The surface this binder covers is a largely hydrophobic stretch of beta strands, edged by loops and a short helix. It belongs to the target, a bacterial protein containing a dihydrofolate reductase (DHFR) domain. The binder is a 63-residue miniprotein with three helices. All structures and binding outcomes here are predictions from a model, and none has been measured in an experiment.

Target sequence: MIINKKRDSPSPKTLEVIGIAAVTVNGYIARNSREKILWSKDLPLFKKQTENCPVIMGSNTRKTLSDGLPGREMIIVNRTDDPADILRRIDQKRCFVIGGGKTYSKFSSYLTHLYLTIHPRVFKRGVRLFTNLEKEISISFVRLVPVVAEEGIFQFQFKVE

Starting binder sequence: MSDLLISIILALYNKGSPEDVFLFMFYSEELQEAMDEGNPEEAKEAKKNLVKTMRRIYRKQKR

Each mutant carries one mutation in the binder and is compared with the working design, meaning the best design so far.

What happens when Leu4, in the binder's first helix, is changed to Phe?

Result: Predicted affinity increases, and this mutant becomes the working design. Leucine touches only target Leu129. The phenylalanine ring keeps that contact and also reaches target Val23, Val25, Asn26, Gly27, Leu116 and Ile118. The larger side chain probably fills a mostly hydrophobic hollow that leucine leaves partly empty.

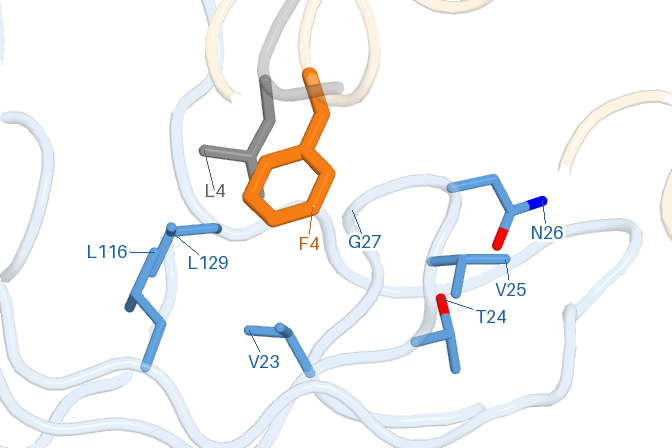
Leu4 to Phe near target Val23, Val25, Asn26, Leu116 and Leu129, with the old side chain in gray, the new one in orange and target residues in blue. Here and below, any dashes link polar atoms that lie close in one sampled model; some don't hold up in repeat predictions, and the text doesn't count them.

How does Ser2 to Gln, in the binder's opening loop, fare?

Result: The calculation disfavors it, so Ser2 stays. Serine only grazes target Val25 and Asn26, and glutamine finds no lasting partner. Binder Met1 picks up target Asn26, but Phe4 loses target Val23 and Asn26, and Ile8 loses target Ile118. The cost may lie in unsettling these neighbors.

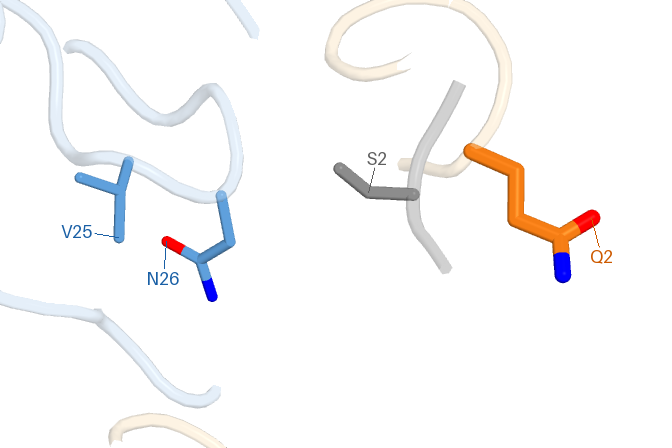
Ser2 to Gln, with target Val25 and Asn26.

What about Ser2 to Asn?

Result: Predicted affinity is essentially unchanged, and the mutation is not kept. Asparagine also makes no consistent contact with the target, but this shorter amide leaves the neighboring contacts in place.

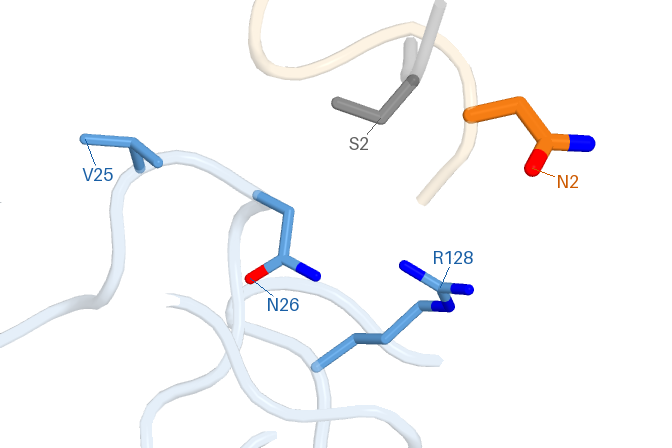
Ser2 to Asn, with target Val25, Asn26 and Arg128.

What does Ile57 to Met do in the third helix?

Result: The mutant is superior by the score and becomes the working design. Isoleucine rests against target Leu144, whereas methionine only brushes it, so the local contacts do not explain the gain. Elsewhere, a backbone-to-backbone hydrogen bond appears between binder Ala11 and target Phe141. The unbranched, flexible methionine may let the helices settle differently.

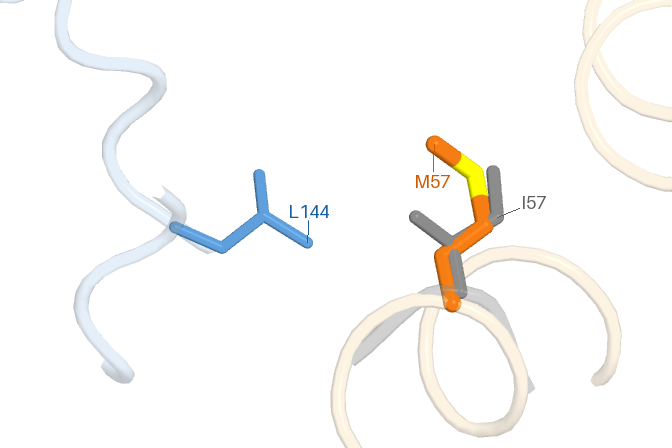
Ile57 to Met, with target Leu144.

How does the model judge Ile8 to Asn, in the first helix?

Result: Predicted affinity decreases sharply, and Ile8 is retained. Isoleucine lies against target Ile118 and Phe158, while asparagine holds on to neither. The binder shifts, bringing its Ile9 and Leu10 onto the target and pulling Phe4 away from target Val23, Val25 and Asn26. A polar amide probably suits this oily patch poorly, since it would give up water without gaining hydrogen-bond partners.

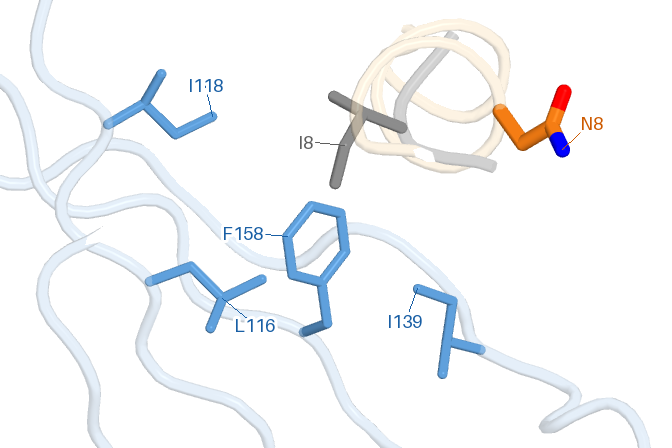
Ile8 to Asn, with target Leu116, Ile118, Ile139 and Phe158.

What follows from Phe4 to Leu, which restores the starting residue?

Result: The mutant is less likely to bind, by the model, so Phe4 stays. Leucine touches target Leu116 and Leu129 but no longer reaches Val23 or the loop from Val25 to Gly27. Some contacts rearrange elsewhere, and the bond from binder Ala11 to target Phe141 disappears. The ring's advantage thus holds with Met57 present.

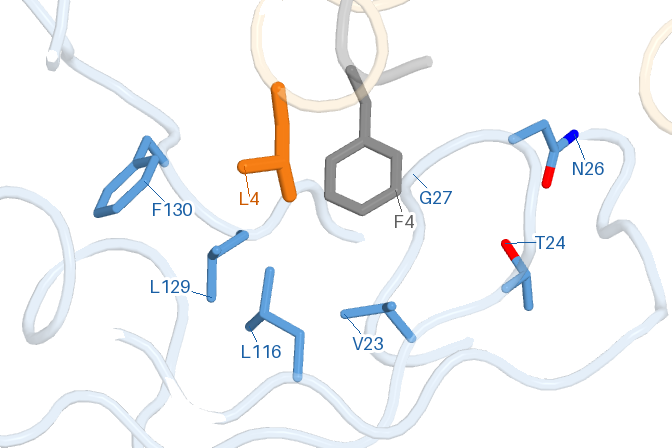
Phe4 to Leu, with target Val23, Asn26, Gly27, Leu116 and Leu129.

Where does Lys47 to Arg, in the third helix, leave the design?

Result: It is about level by the score, and Lys47 remains. Both side chains lie against target Pro120. Each has a hydrocarbon stem and a positive tip, so they probably serve equally well there.

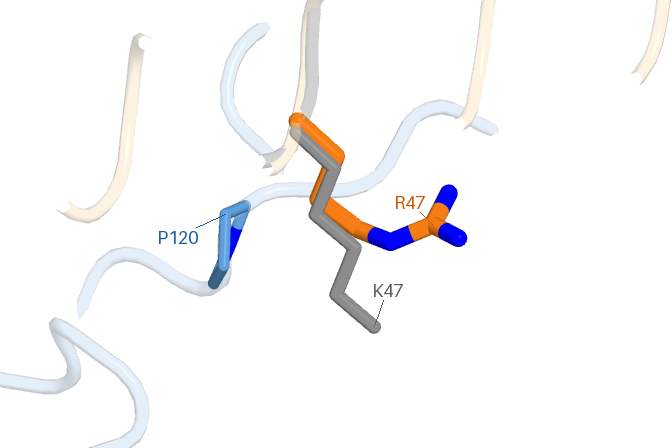
Lys47 to Arg, with target Pro120.

What is the effect of Leu12 to Ala, in the first helix?

Result: This mutation is disfavored by the calculation and is dropped. Leucine contacts the rings of target Phe141 and Phe156, while alanine meets Ile139 and Phe158 instead. Binder Phe4 also loses target Val23, Val25 and Asn26. A methyl group seems too small to fill leucine's place, and the helix apparently adjusts at the expense of Phe4.

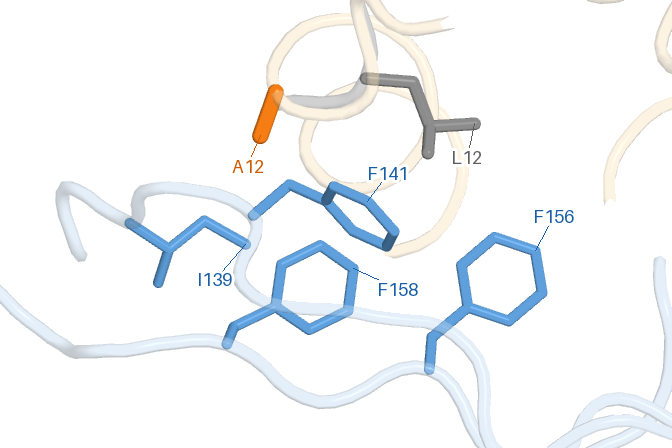
Leu12 to Ala, with target Ile139, Phe141, Phe156 and Phe158.

How does Lys15 to Gln, further along that helix, compare?

Result: The calculation has no real preference, and Lys15 is kept. Glutamine leans on target Phe141 just as lysine does, which suggests that this contact does not need a positive charge.

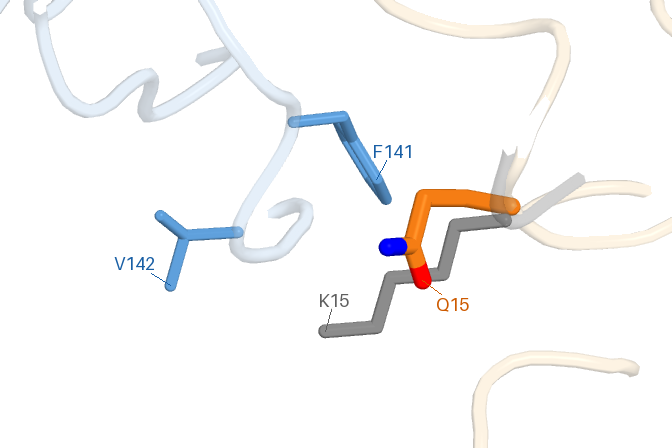
Lys15 to Gln, with target Phe141 and Val142.

What does the model make of Phe4 to Lys?

Result: The mutant is far inferior by the score and is set aside. Lysine keeps none of the ring's contacts, including those with target Val23, Val25 and Leu116. The binder moves, and its Ala11 loses the hydrogen bond to target Phe141. Burying a charge among nonpolar side chains is costly, which probably explains why lysine does not stay in the hollow.

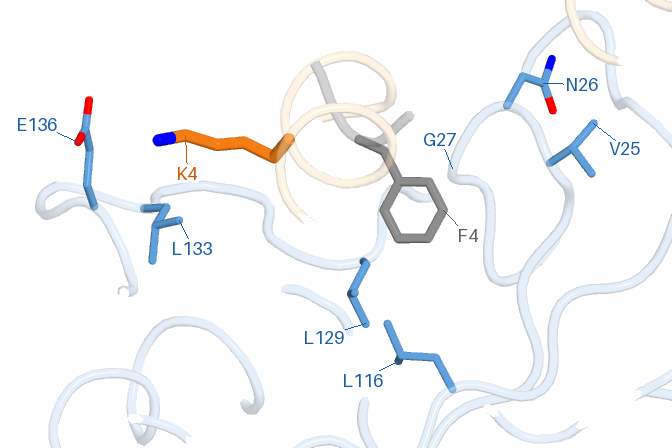
Phe4 to Lys, with target Val25, Asn26, Gly27, Leu116 and Leu129.

What does Ser2 to Asn do now that Met57 is present?

Result: Predicted affinity holds about steady, so Ser2 remains. This time asparagine touches target Asn26 and hydrogen-bonds to its backbone, where serine makes only glancing contact. A bond near the end of the chain may add little because water can satisfy the same groups.

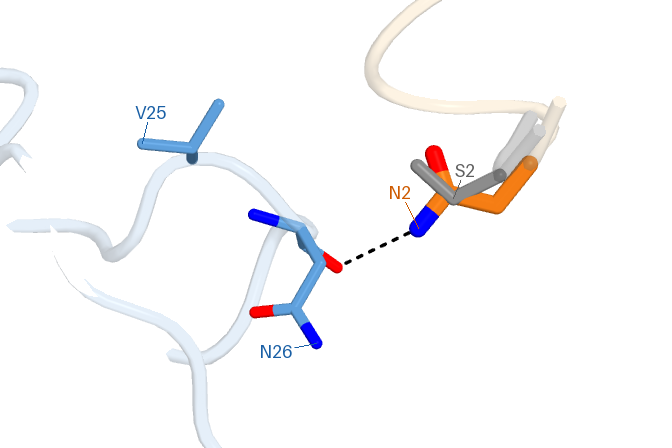
Ser2 to Asn, with target Val25 and Asn26.

How does Met54 to Val, in the third helix, turn out?

Result: The calculation favors this mutant, which becomes the working design. Methionine contacts target Leu144, Gly152, Phe154 and Phe156, and valine keeps only the phenylalanines. Meanwhile, binder Asn14 comes against target Phe141 and hydrogen-bonds to its backbone. The compact valine may preserve the useful hydrophobic contact while letting the first helix sit closer to that strand.

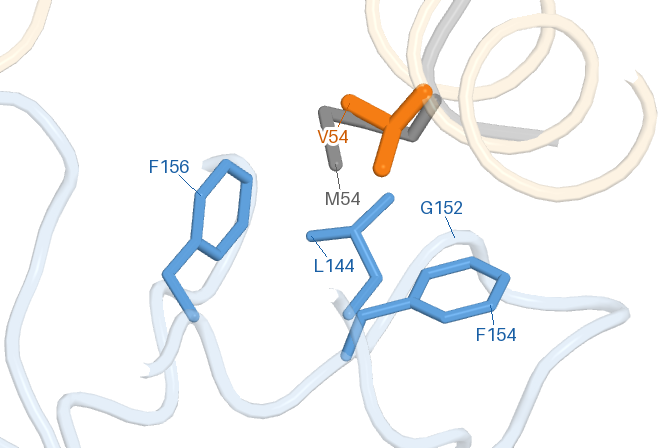
Met54 to Val, with target Leu144, Gly152, Phe154 and Phe156.

What happens with Tyr58 to Val, one helical turn further on?

Result: By the model, the mutant is much less likely to bind, and Tyr58 stays. Tyrosine spans target Leu144, Pro146 and Phe154, but valine reaches only Leu144. Binder Asn14 and Lys15 also lose their hydrogen bonds to the backbone of target Phe141 and Val142. The broad ring seems to steady the interface well beyond its own site.

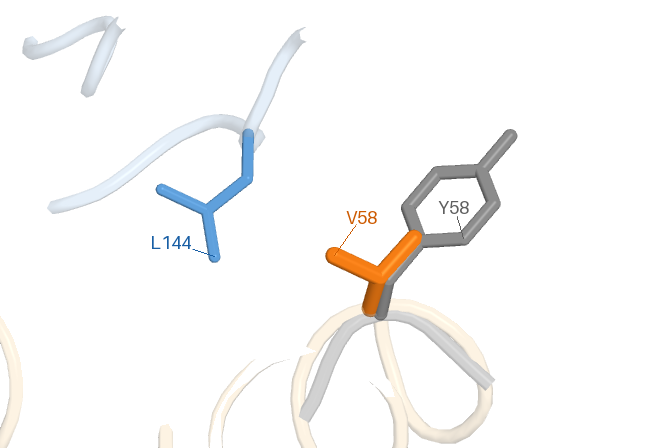
Tyr58 to Val, with target Leu144 and the old binder laid onto the new pose.

How does Ser2 to Asn fare alongside Val54?

Result: The score barely separates it from the working design, which keeps Ser2. Serine skims target Asn26, and asparagine bonds to that residue's backbone. Once again, the added hydrogen bond brings no clear predicted benefit.

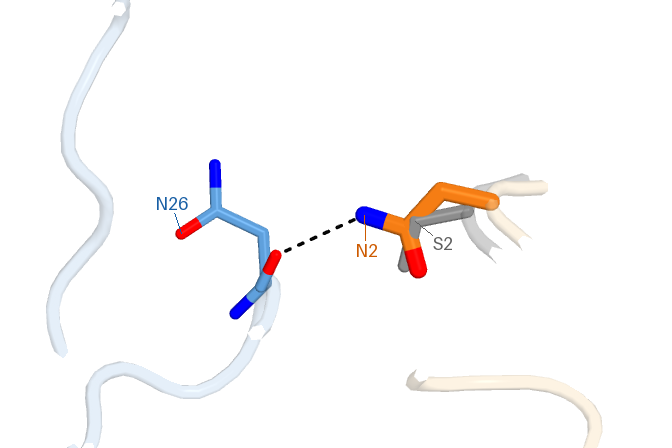
Ser2 to Asn, with target Asn26.

What about Tyr58 to Leu?

Result: The calculation strongly disfavors it, and the mutation is discarded. The model cannot place this mutant on the target with confidence, so leucine's contacts cannot be compared with those tyrosine makes to target Leu144, Pro146 and Phe154. Taken with valine, this suggests that hydrophobicity alone is insufficient and that tyrosine's size or flat shape matters.

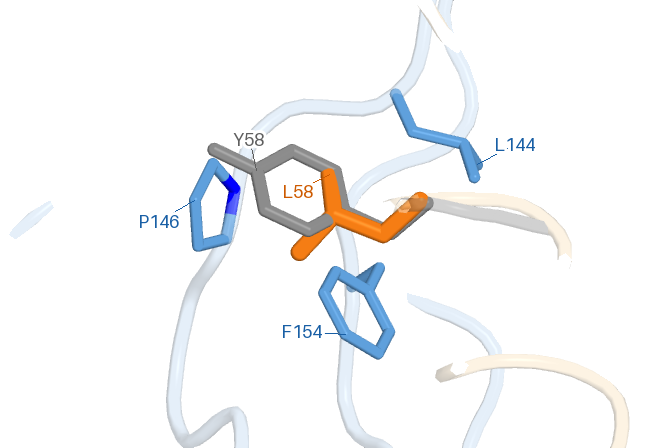
Tyr58 to Leu, with target Leu144, Pro146 and Phe154.

What does Lys47 to Arg do in the current working design?

Result: Predicted affinity stays much the same, and Lys47 is retained. Arginine keeps lysine's contact with target Pro120 and now adds a hydrogen bond to its backbone. That bond may simply replace one with water.

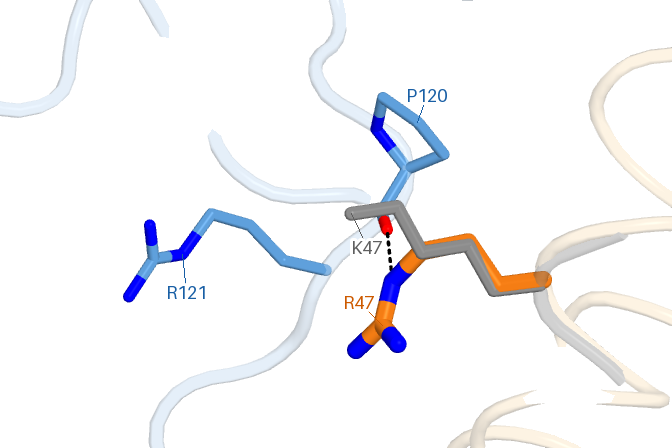
Lys47 to Arg, with target Pro120 and Arg121.

How does Met35 to Val, in the second helix, compare?

Result: The mutant is about as likely to bind, by the model, and is not adopted. Valine keeps methionine's contact with target Val122 and adds Lys124, while binder Asn14 no longer rests against target Phe141. These small changes may offset each other.

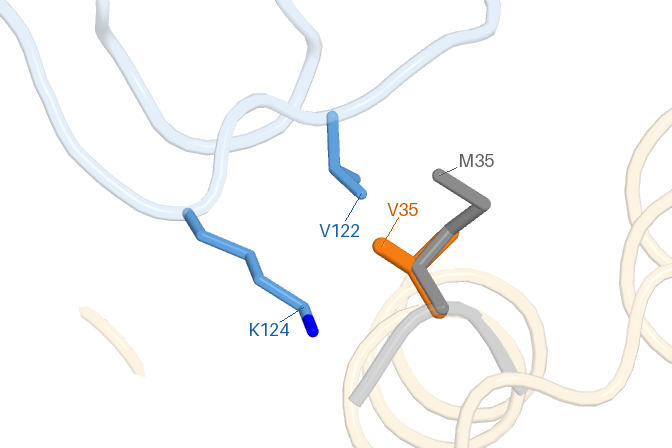
Met35 to Val, with target Val122 and Lys124.

The best design overall carries Leu4 to Phe, Ile57 to Met and Met54 to Val. It is far superior to the starting design by the score, and the model is confident in its interface.

Final binder sequence: MSDFLISIILALYNKGSPEDVFLFMFYSEELQEAMDEGNPEEAKEAKKNLVKTVRRMYRKQKR

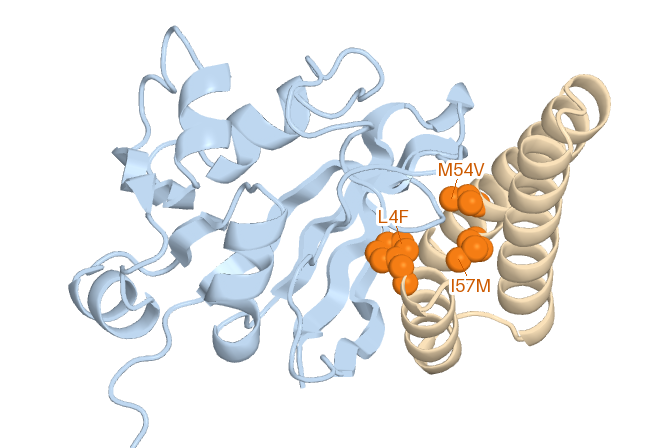
The whole final complex, with the target in pale blue, the binder in pale orange and side chains that differ from the start as orange spheres.

For this target, the predictions favor aromatic anchors joined by hydrophobic contacts across the strands. Binder position 4 does best with phenylalanine, reaching target Val23, Val25, Leu116 and Leu129. Position 58 does best with tyrosine, lying across target Leu144, Pro146 and Phe154. Between them, the model prefers substantial nonpolar side chains: Ile8 against target Ile118 and Phe158, and Leu12 against target Phe141 and Phe156.

More contact at a single position is not always favored. The compact Val54, facing target Phe154 and Phe156, and the flexible Met57 each touch less than the residues they replace. Both come with new hydrogen bonds from the first helix to the backbone of target Phe141, which appear worth preserving. Binder positions 15, 35 and 47 tolerate the substitutions tried, and position 2 accepts serine or asparagine.

The predictions argue against a charge at position 4, a polar side chain at 8, a very small one at 12, glutamine at 2, and smaller aliphatic replacements for either aromatic anchor.